How does a binder grip a surface that mixes aromatic rings, prolines and cysteines with charges of both signs? That is the problem posed by this site on a DUF427 domain-containing protein from Hyphomicrobiales. Nonpolar groups generally reward close packing, while polar groups need new partners when they lose their water.

Target sequence: MPEKPVRIPGPDHPITIEANPARVVVTLAGRVIADSRRALTLREASYPPVQYIPRDDVDMSLLETSLHTTYCPYKGQCSYYSIPFGGEGAVNAAWSYEAPYQSVVAIKDHLAFYPDRVDRIAQD

Starting nanobody (VHH) sequence: QVQLVESGGGLVQTGDSLRLSCAASGRSLSLYPVGWFRQAPGKERELVAAISRFGSRTYYADFAKGRFTISRDNAKNMLYLRMSSLKPEDTAVYYCAALSVPGFGLLEEYFGYWGQGTQVTVSS

Predicted complex (target, then binder):
């Protein structure tokens, strides 16, 4: 197995993180999972943006930690949370980089959600 | 862990069509966005097409647009690639892969699960 690659964003693969002034609300089955005016918008290359929501604005009592992990060469090791009342469709519905690499350190203590594992990620 | 096995490759003539299949086992394929990669001799592996968990979004590399169609059948745990108007430059080993890194990125390193590949050879 090759060593885990570490990559630093640059002109060929830019990553930017900017404050999102909009209200970001995550809902599932009529319940609010997260509600924040302090989300960060992460933009990576030409990919669609991702909203990273401060942990303090997520109802963590509705989430369950997961043993699932993944690795991103730009961001580091990724941890996951499930939303138990959402059933199988909400397994590993949220992720967090708990020790993000320096280039993306701003997303530390933030969660992001898969749009297809919750009902809605709304911005106002 | 999801295991992936490709089939349907072979020797064909320029202008022919071919359908590749990818069978998943161990886990439901519906848990993953999935894609097809290819690698010609002496070249880097490149993304051909990708499809979201339930088929609502697709991506095609420029060389594949209008000629290749990615599809999935979650009930049968299968991923497909229909290739038409085949050209000698389409000659490659084709790989089925499942996306593991969260977000919308489609870098090769973001795919954590891979098949062993199936050879497609297009003669003139």

All structures and binding changes here are computed predictions, not experimental observations. Residues are numbered sequentially along each chain, not by an antibody scheme. Every swap is made in the binder, and each trial is compared with the parent sequence, meaning the best design up to that point.

## Trial 1: Ser100Asn

Binder Ser100, in CDR3, hydrogen-bonds through its backbone to target Tyr80. What does Ser100Asn do?

Result: Predicted affinity falls sharply, and the swap is dropped. The variant has no reliable modelled placement, so its contacts cannot explain the loss. Asparagine keeps the same backbone groups, but its larger side chain may fit poorly in this parent's arrangement.

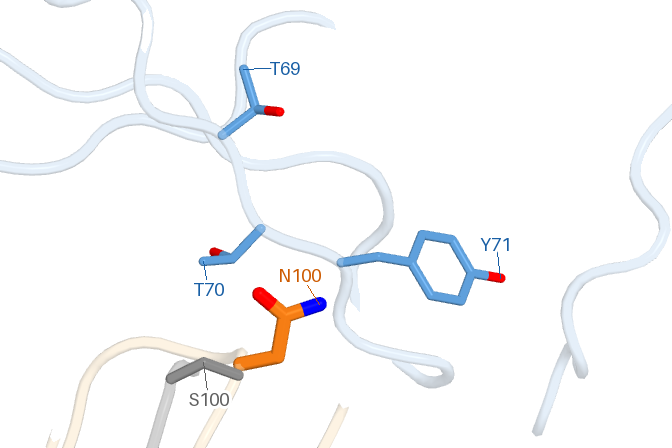
Ser100Asn beside target Thr69, Thr70 and Tyr71, with the old side chain in gray, the new one in orange and target residues in blue. Each close-up shows one of several predicted models, with close polar atoms joined by dashes; the discussion ignores those that don't recur across predictions.

## Trial 2: Tyr110Arg

Binder Tyr110, in CDR3, lies against target Glu44, Cys72 and Pro73 and hydrogen-bonds to that glutamate. How does the positively charged Tyr110Arg fare?

Result: It is expected to hurt badly, and tyrosine stays. No dependable complex emerges. Arginine could in principle pair with glutamate, but a flexible, charged chain is probably a poor substitute for the ring's packing.

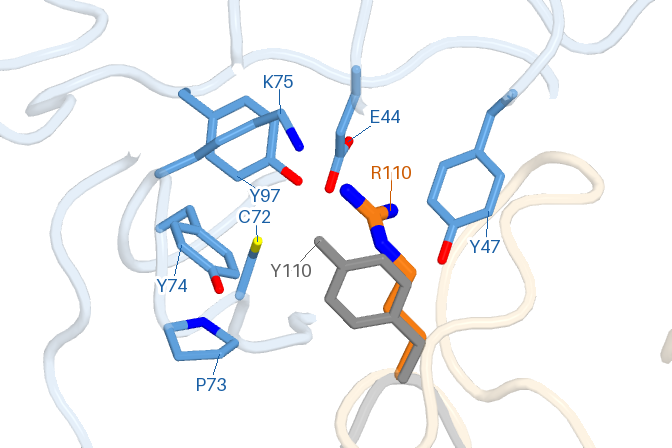
Tyr110Arg laid onto the parent's pose, near target Glu44, Cys72 and Pro73.

## Trial 3: Tyr110Phe

Tyr110Phe keeps the ring that rests on target Cys72 and Pro73 and removes the hydroxyl that bonds to target Glu44. What follows?

Result: Predicted affinity falls steeply, leaving the parent sequence unchanged. The variant's position is uncertain, but because only the hydroxyl differs, its hydrogen bond is likely to be important.

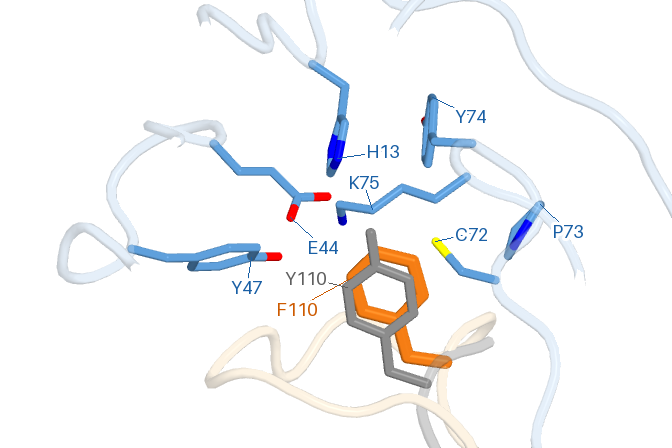
Tyr110Phe among target His13, Glu44, Cys72 and Pro73.

## Trial 4: Ser100Ala+Leu107Val

In CDR3, the backbone of Ser100 bonds to target Tyr80, and Leu107 rests against target His13. What happens when Ser100Ala+Leu107Val trims both side chains?

Result: The pair is expected to hurt greatly and is discarded. There is no trustworthy geometry to inspect. Valine may fall short of the histidine, or the serine hydroxyl may help shape the loop, but the effects cannot be separated.

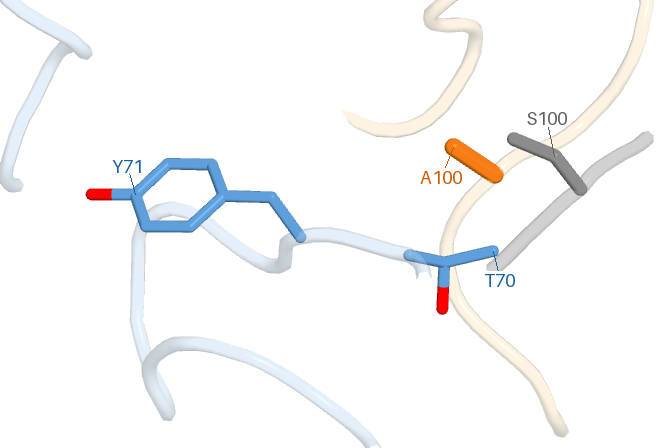
Ser100Ala next to target Thr70 and Tyr71.

## Trial 5: Leu106Met+Tyr110Ile

CDR3 Leu106 only grazes target Tyr47, whereas binder Tyr110 engages target Glu44, Cys72 and Pro73. What comes of Leu106Met+Tyr110Ile?

Result: Predicted affinity falls a long way, and neither swap is kept. The new contacts are unresolved. Isoleucine lacks both ring and hydroxyl, so the loss fits the earlier tyrosine swaps, although methionine may also contribute.

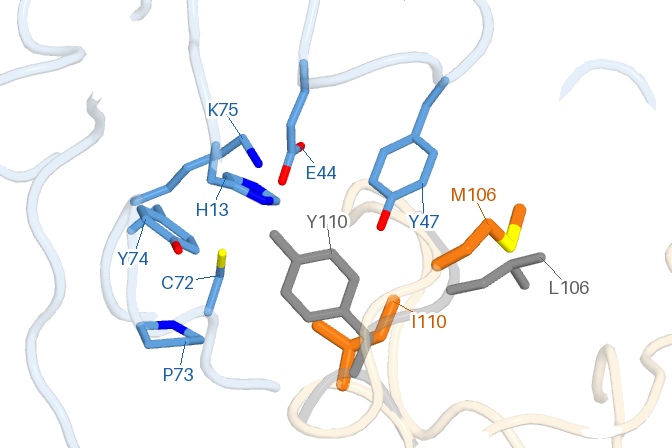
Leu106Met+Tyr110Ile overlaid on the parent's pose, with target Glu44, Tyr47, Cys72 and Pro73.

## Trial 6: Phe54Trp+Glu109Trp

CDR2 Phe54 brushes target Asp116. CDR3 Glu109 forms a salt bridge with target Arg7 and leans on target Pro73. How does the site respond to Phe54Trp+Glu109Trp?

Result: The tryptophans are expected to hurt severely, so the parent sequence stands. The binder cannot be placed with confidence. Losing the charge that pairs with Arg7 is a plausible cause, as is extra bulk at either position.

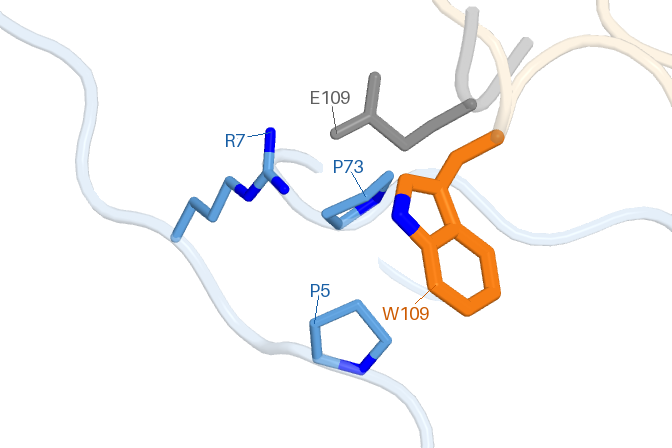
Glu109Trp near target Pro5, Arg7 and Pro73.

## Trial 7: Leu31Gln+Phe104Ile

The backbone of CDR1 Leu31 bonds to target Arg117, and CDR3 Phe104 sits against target Pro48, Val50 and Pro115. What is the effect of Leu31Gln+Phe104Ile?

Result: A large fall in predicted affinity rules the pair out, and no clear binding arrangement appears. Aromatic rings stack well on prolines, so isoleucine may cover this patch poorly, but the glutamine's share is unknown.

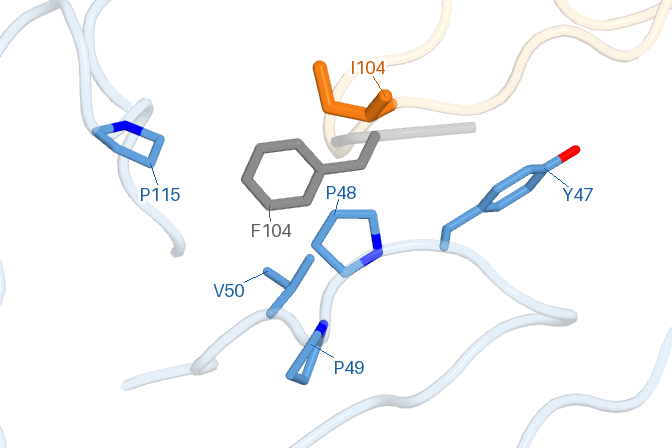
Phe104Ile beside target Pro48, Val50 and Pro115.

## Trial 8: Leu31Asp+Glu109Tyr

Leu31Asp+Glu109Tyr adds an acid where the binder's backbone meets target Arg117 and removes the one paired with target Arg7. What does moving the charge do?

Result: It is expected to hurt a great deal and is not carried forward. Without a credible pose, the cause is open. Both trials that replace binder Glu109 fare badly, which suggests that its salt bridge matters, though neither isolates it.

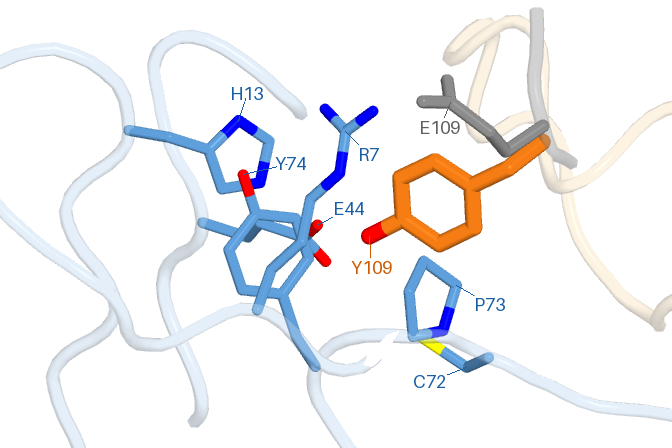
Glu109Tyr superimposed on the parent's pose, near target Arg7, His13 and Pro73.

## Trial 9: Pro102Phe

CDR3 Pro102 nestles among target Cys78, Tyr80, Trp95 and Tyr114. What does Pro102Phe do in this aromatic pocket?

Result: Predicted affinity falls heavily, and proline remains. No convincing complex is found. Phenylalanine may be too large for the pocket, and it also gives up proline's restraint on the backbone.

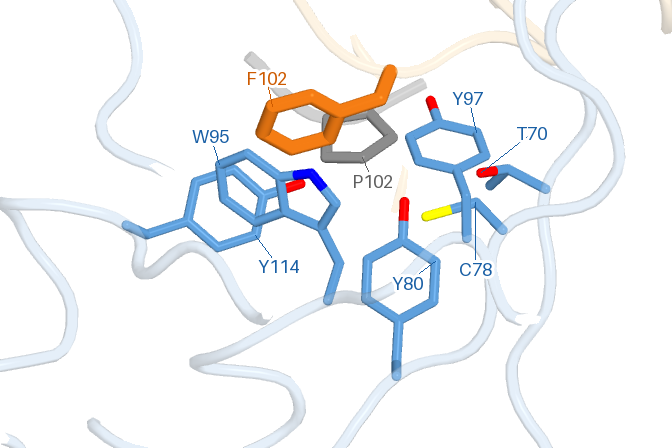
Pro102Phe among target Cys78, Tyr80, Trp95 and Tyr114.

## Trial 10: Gly105Thr

CDR3 Gly105 makes only glancing contact with target Tyr47. What changes when Gly105Thr adds a side chain?

Result: Predicted affinity is about level, and the parent sequence is retained. Threonine presses against Tyr47 and the binder shifts, bringing its Arg27, Leu31 and Tyr32 onto target His68. Binder Leu31 loses its bond to target Arg117, while binder Arg53 leaves both its salt bridge with target Asp116 and the like charge of Arg117. Gains and losses appear to cancel.

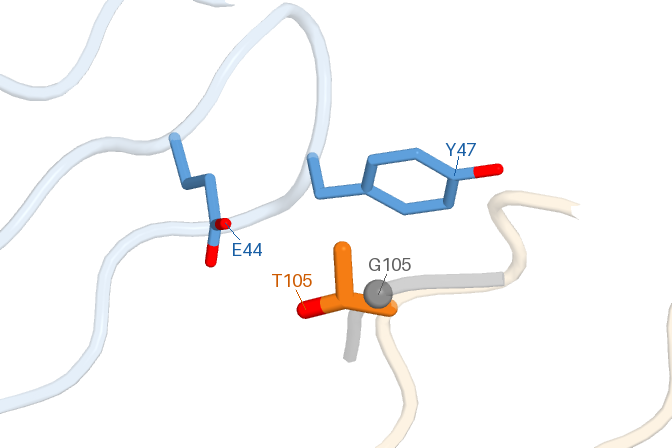
Gly105Thr with target Glu44 and Tyr47.

## Trial 11: Pro102Gln

How does Pro102Gln fare, placing a flexible amide where binder Pro102 meets target Cys78, Tyr80, Trp95 and Tyr114?

Result: The swap is expected to hurt considerably and is set aside. Its contacts cannot be read reliably. With large losses for both an aromatic and a polar replacement, proline's compact, rigid shape is probably what suits this pocket.

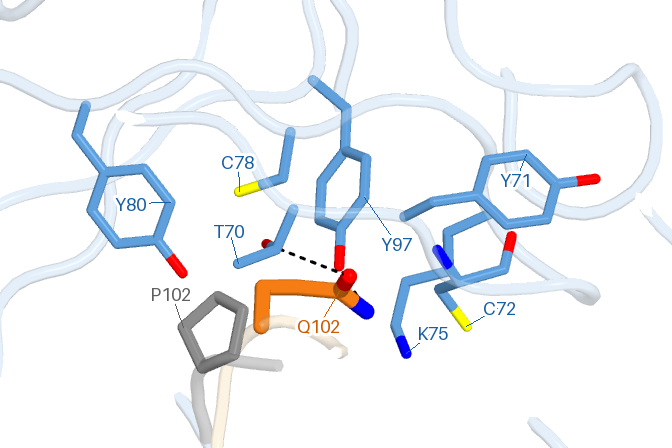
Pro102Gln near target Cys72, Cys78, Tyr80 and Tyr97.

## Trial 12: Arg57Gln

CDR2 Arg57 sits at the edge of the interface, just reaching target Pro48. What happens when Arg57Gln removes its charge?

Result: Predicted affinity rises, and this variant becomes the parent sequence. Glutamine only skims target Pro48 and Pro115, so its own contacts do not explain the gain. Elsewhere, binder Ser52 gains a hydrogen bond to target Asp116, and binder Arg53 trades its salt bridge with Asp116 for bonds to the backbone of target Val91 and Asn92. The backbone bonds from binder Leu31 to target Arg117 and from binder Ser100 to target Tyr80 disappear. Less positive charge may let CDR2 settle more comfortably.

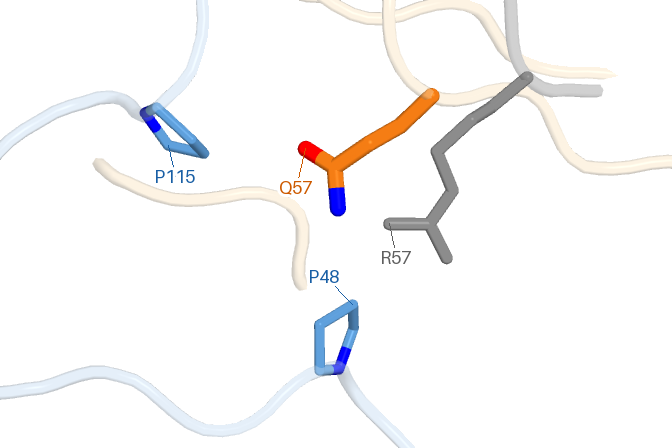
Arg57Gln beside target Pro48 and Pro115.

## Trial 13: Val101Leu+Tyr110Val

CDR3 Val101 touches target Cys72. Binder Tyr110 now hydrogen-bonds to target His13 and Glu44 and lies against Glu44, Cys72, Pro73 and Tyr74. What does Val101Leu+Tyr110Val bring?

Result: Predicted affinity falls far below the parent's, and both swaps are dropped. No well-defined pose is obtained. Valine can supply neither the tyrosine's hydroxyl nor its broad face, a likely cause, though leucine could also crowd Cys72.

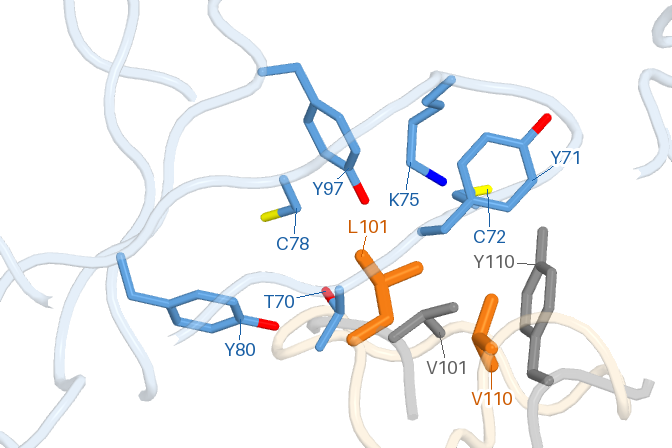
Val101Leu+Tyr110Val with target Tyr71, Cys72, Lys75 and Cys78.

## Trial 14: Ser56Ala+Ser100Asn

CDR2 Ser56 rests on target Asp116 and hydrogen-bonds to it, while binder Ser100 now has only faint contact with target Thr70 and Tyr71. What is the effect of Ser56Ala+Ser100Asn?

Result: The pair is expected to help greatly and joins the parent sequence. Ala56 stays against Asp116, while Asn100 packs against Thr70 and forms a backbone-to-backbone hydrogen bond with Tyr71. Target His68 gains a hydrogen bond from binder Arg27 and packing from binder Leu31 and Tyr32. Binder Ser52 and Phe54 lose their bonds to Asp116, and binder Arg53 no longer leans on target Arg117.

Ser100Asn alone is strongly disfavored in trial 1, so context seems to matter. Arg57Gln, Ser56Ala or both may let the binder sit in a way that accommodates asparagine. Neither swap in this pair can take sole credit.

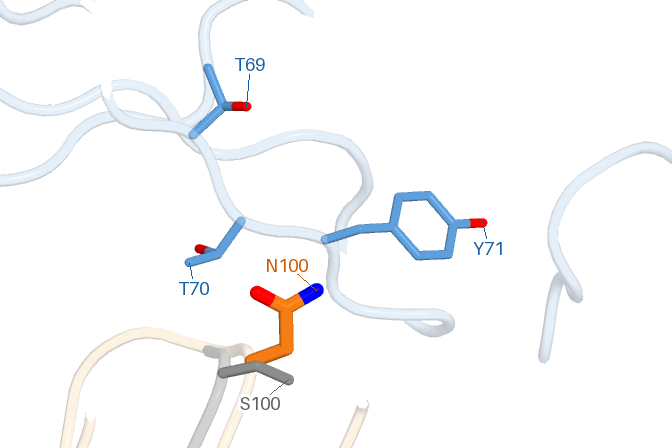
Ser100Asn alongside target Thr69, Thr70 and Tyr71.

## Trial 15: Arg53Ser

CDR2 Arg53 bonds to the backbone of target Val91 and Asn92 and lies against target Tyr114. What does the much shorter Arg53Ser do?

Result: Predicted affinity rises, and the swap is kept. Ser53 hydrogen-bonds to target Arg117 and, through its backbone, to target Asp116. Binder Ser52 and the Phe54 backbone regain their bonds to Asp116, and Phe54 meets target Gly89, although the CDR1 contacts with target His68 are lost. A small, neutral residue probably lets CDR2 approach Asp116 without being repelled by the neighboring Arg117.

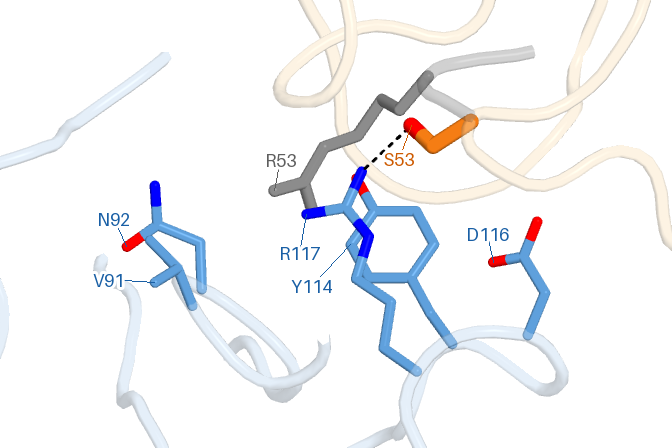
Arg53Ser among target Val91, Asn92, Tyr114, Asp116 and Arg117.

## What does this target want from a binder?

The best design overall carries Arg53Ser+Ser56Ala+Arg57Gln+Ser100Asn. Its predicted affinity is far above that of the start, and its interface is modelled with confidence.

Final sequence: QVQLVESGGGLVQTGDSLRLSCAASGRSLSLYPVGWFRQAPGKERELVAAISSFGAQTYYADFAKGRFTISRDNAKNMLYLRMSSLKPEDTAVYYCAALNVPGFGLLEEYFGYWGQGTQVTVSS

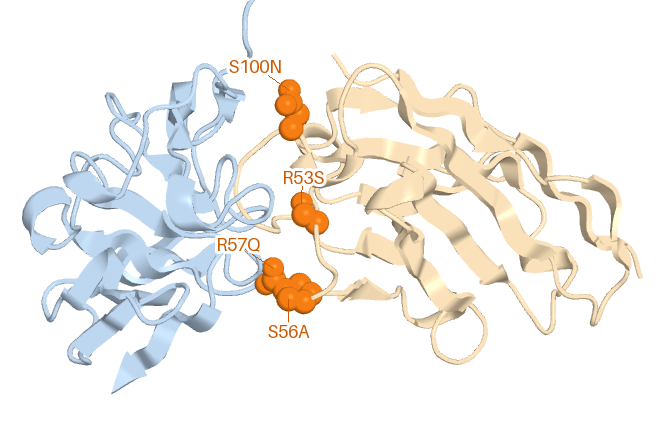
The whole final complex, with the target in pale blue, the binder in pale orange and the side chains that differ from the start as orange spheres.

The predictions favor a CDR3 that keeps its core. The clearest cases are binder Pro102, compact and rigid against target Cys78, Tyr80, Trp95 and Tyr97, and binder Tyr110, whose ring covers target Cys72, Pro73 and Tyr74 while its hydroxyl bonds to target Glu44. Paired swaps give weaker support for an acid at binder position 109 facing target Arg7, an aromatic ring at 104 on target Pro48, and aliphatic side chains at 101 and 107 against target Cys72 and His13, respectively.

In CDR2, the predictions favor neutral, mostly small residues. Binder Ser52, Ser53, Phe54 and Ala56 meet the target's Asp116 and Arg117 loop through hydrogen bonds and close packing, with Gln57 at the margin and the backbone of CDR1 Leu31 also bonding to Arg117. Asparagine at binder position 100 is favored only alongside CDR2 swaps.

The choices to avoid, by these predictions, are arginine at binder positions 53 and 57, larger side chains in place of Pro102, and replacing Tyr110, even with phenylalanine.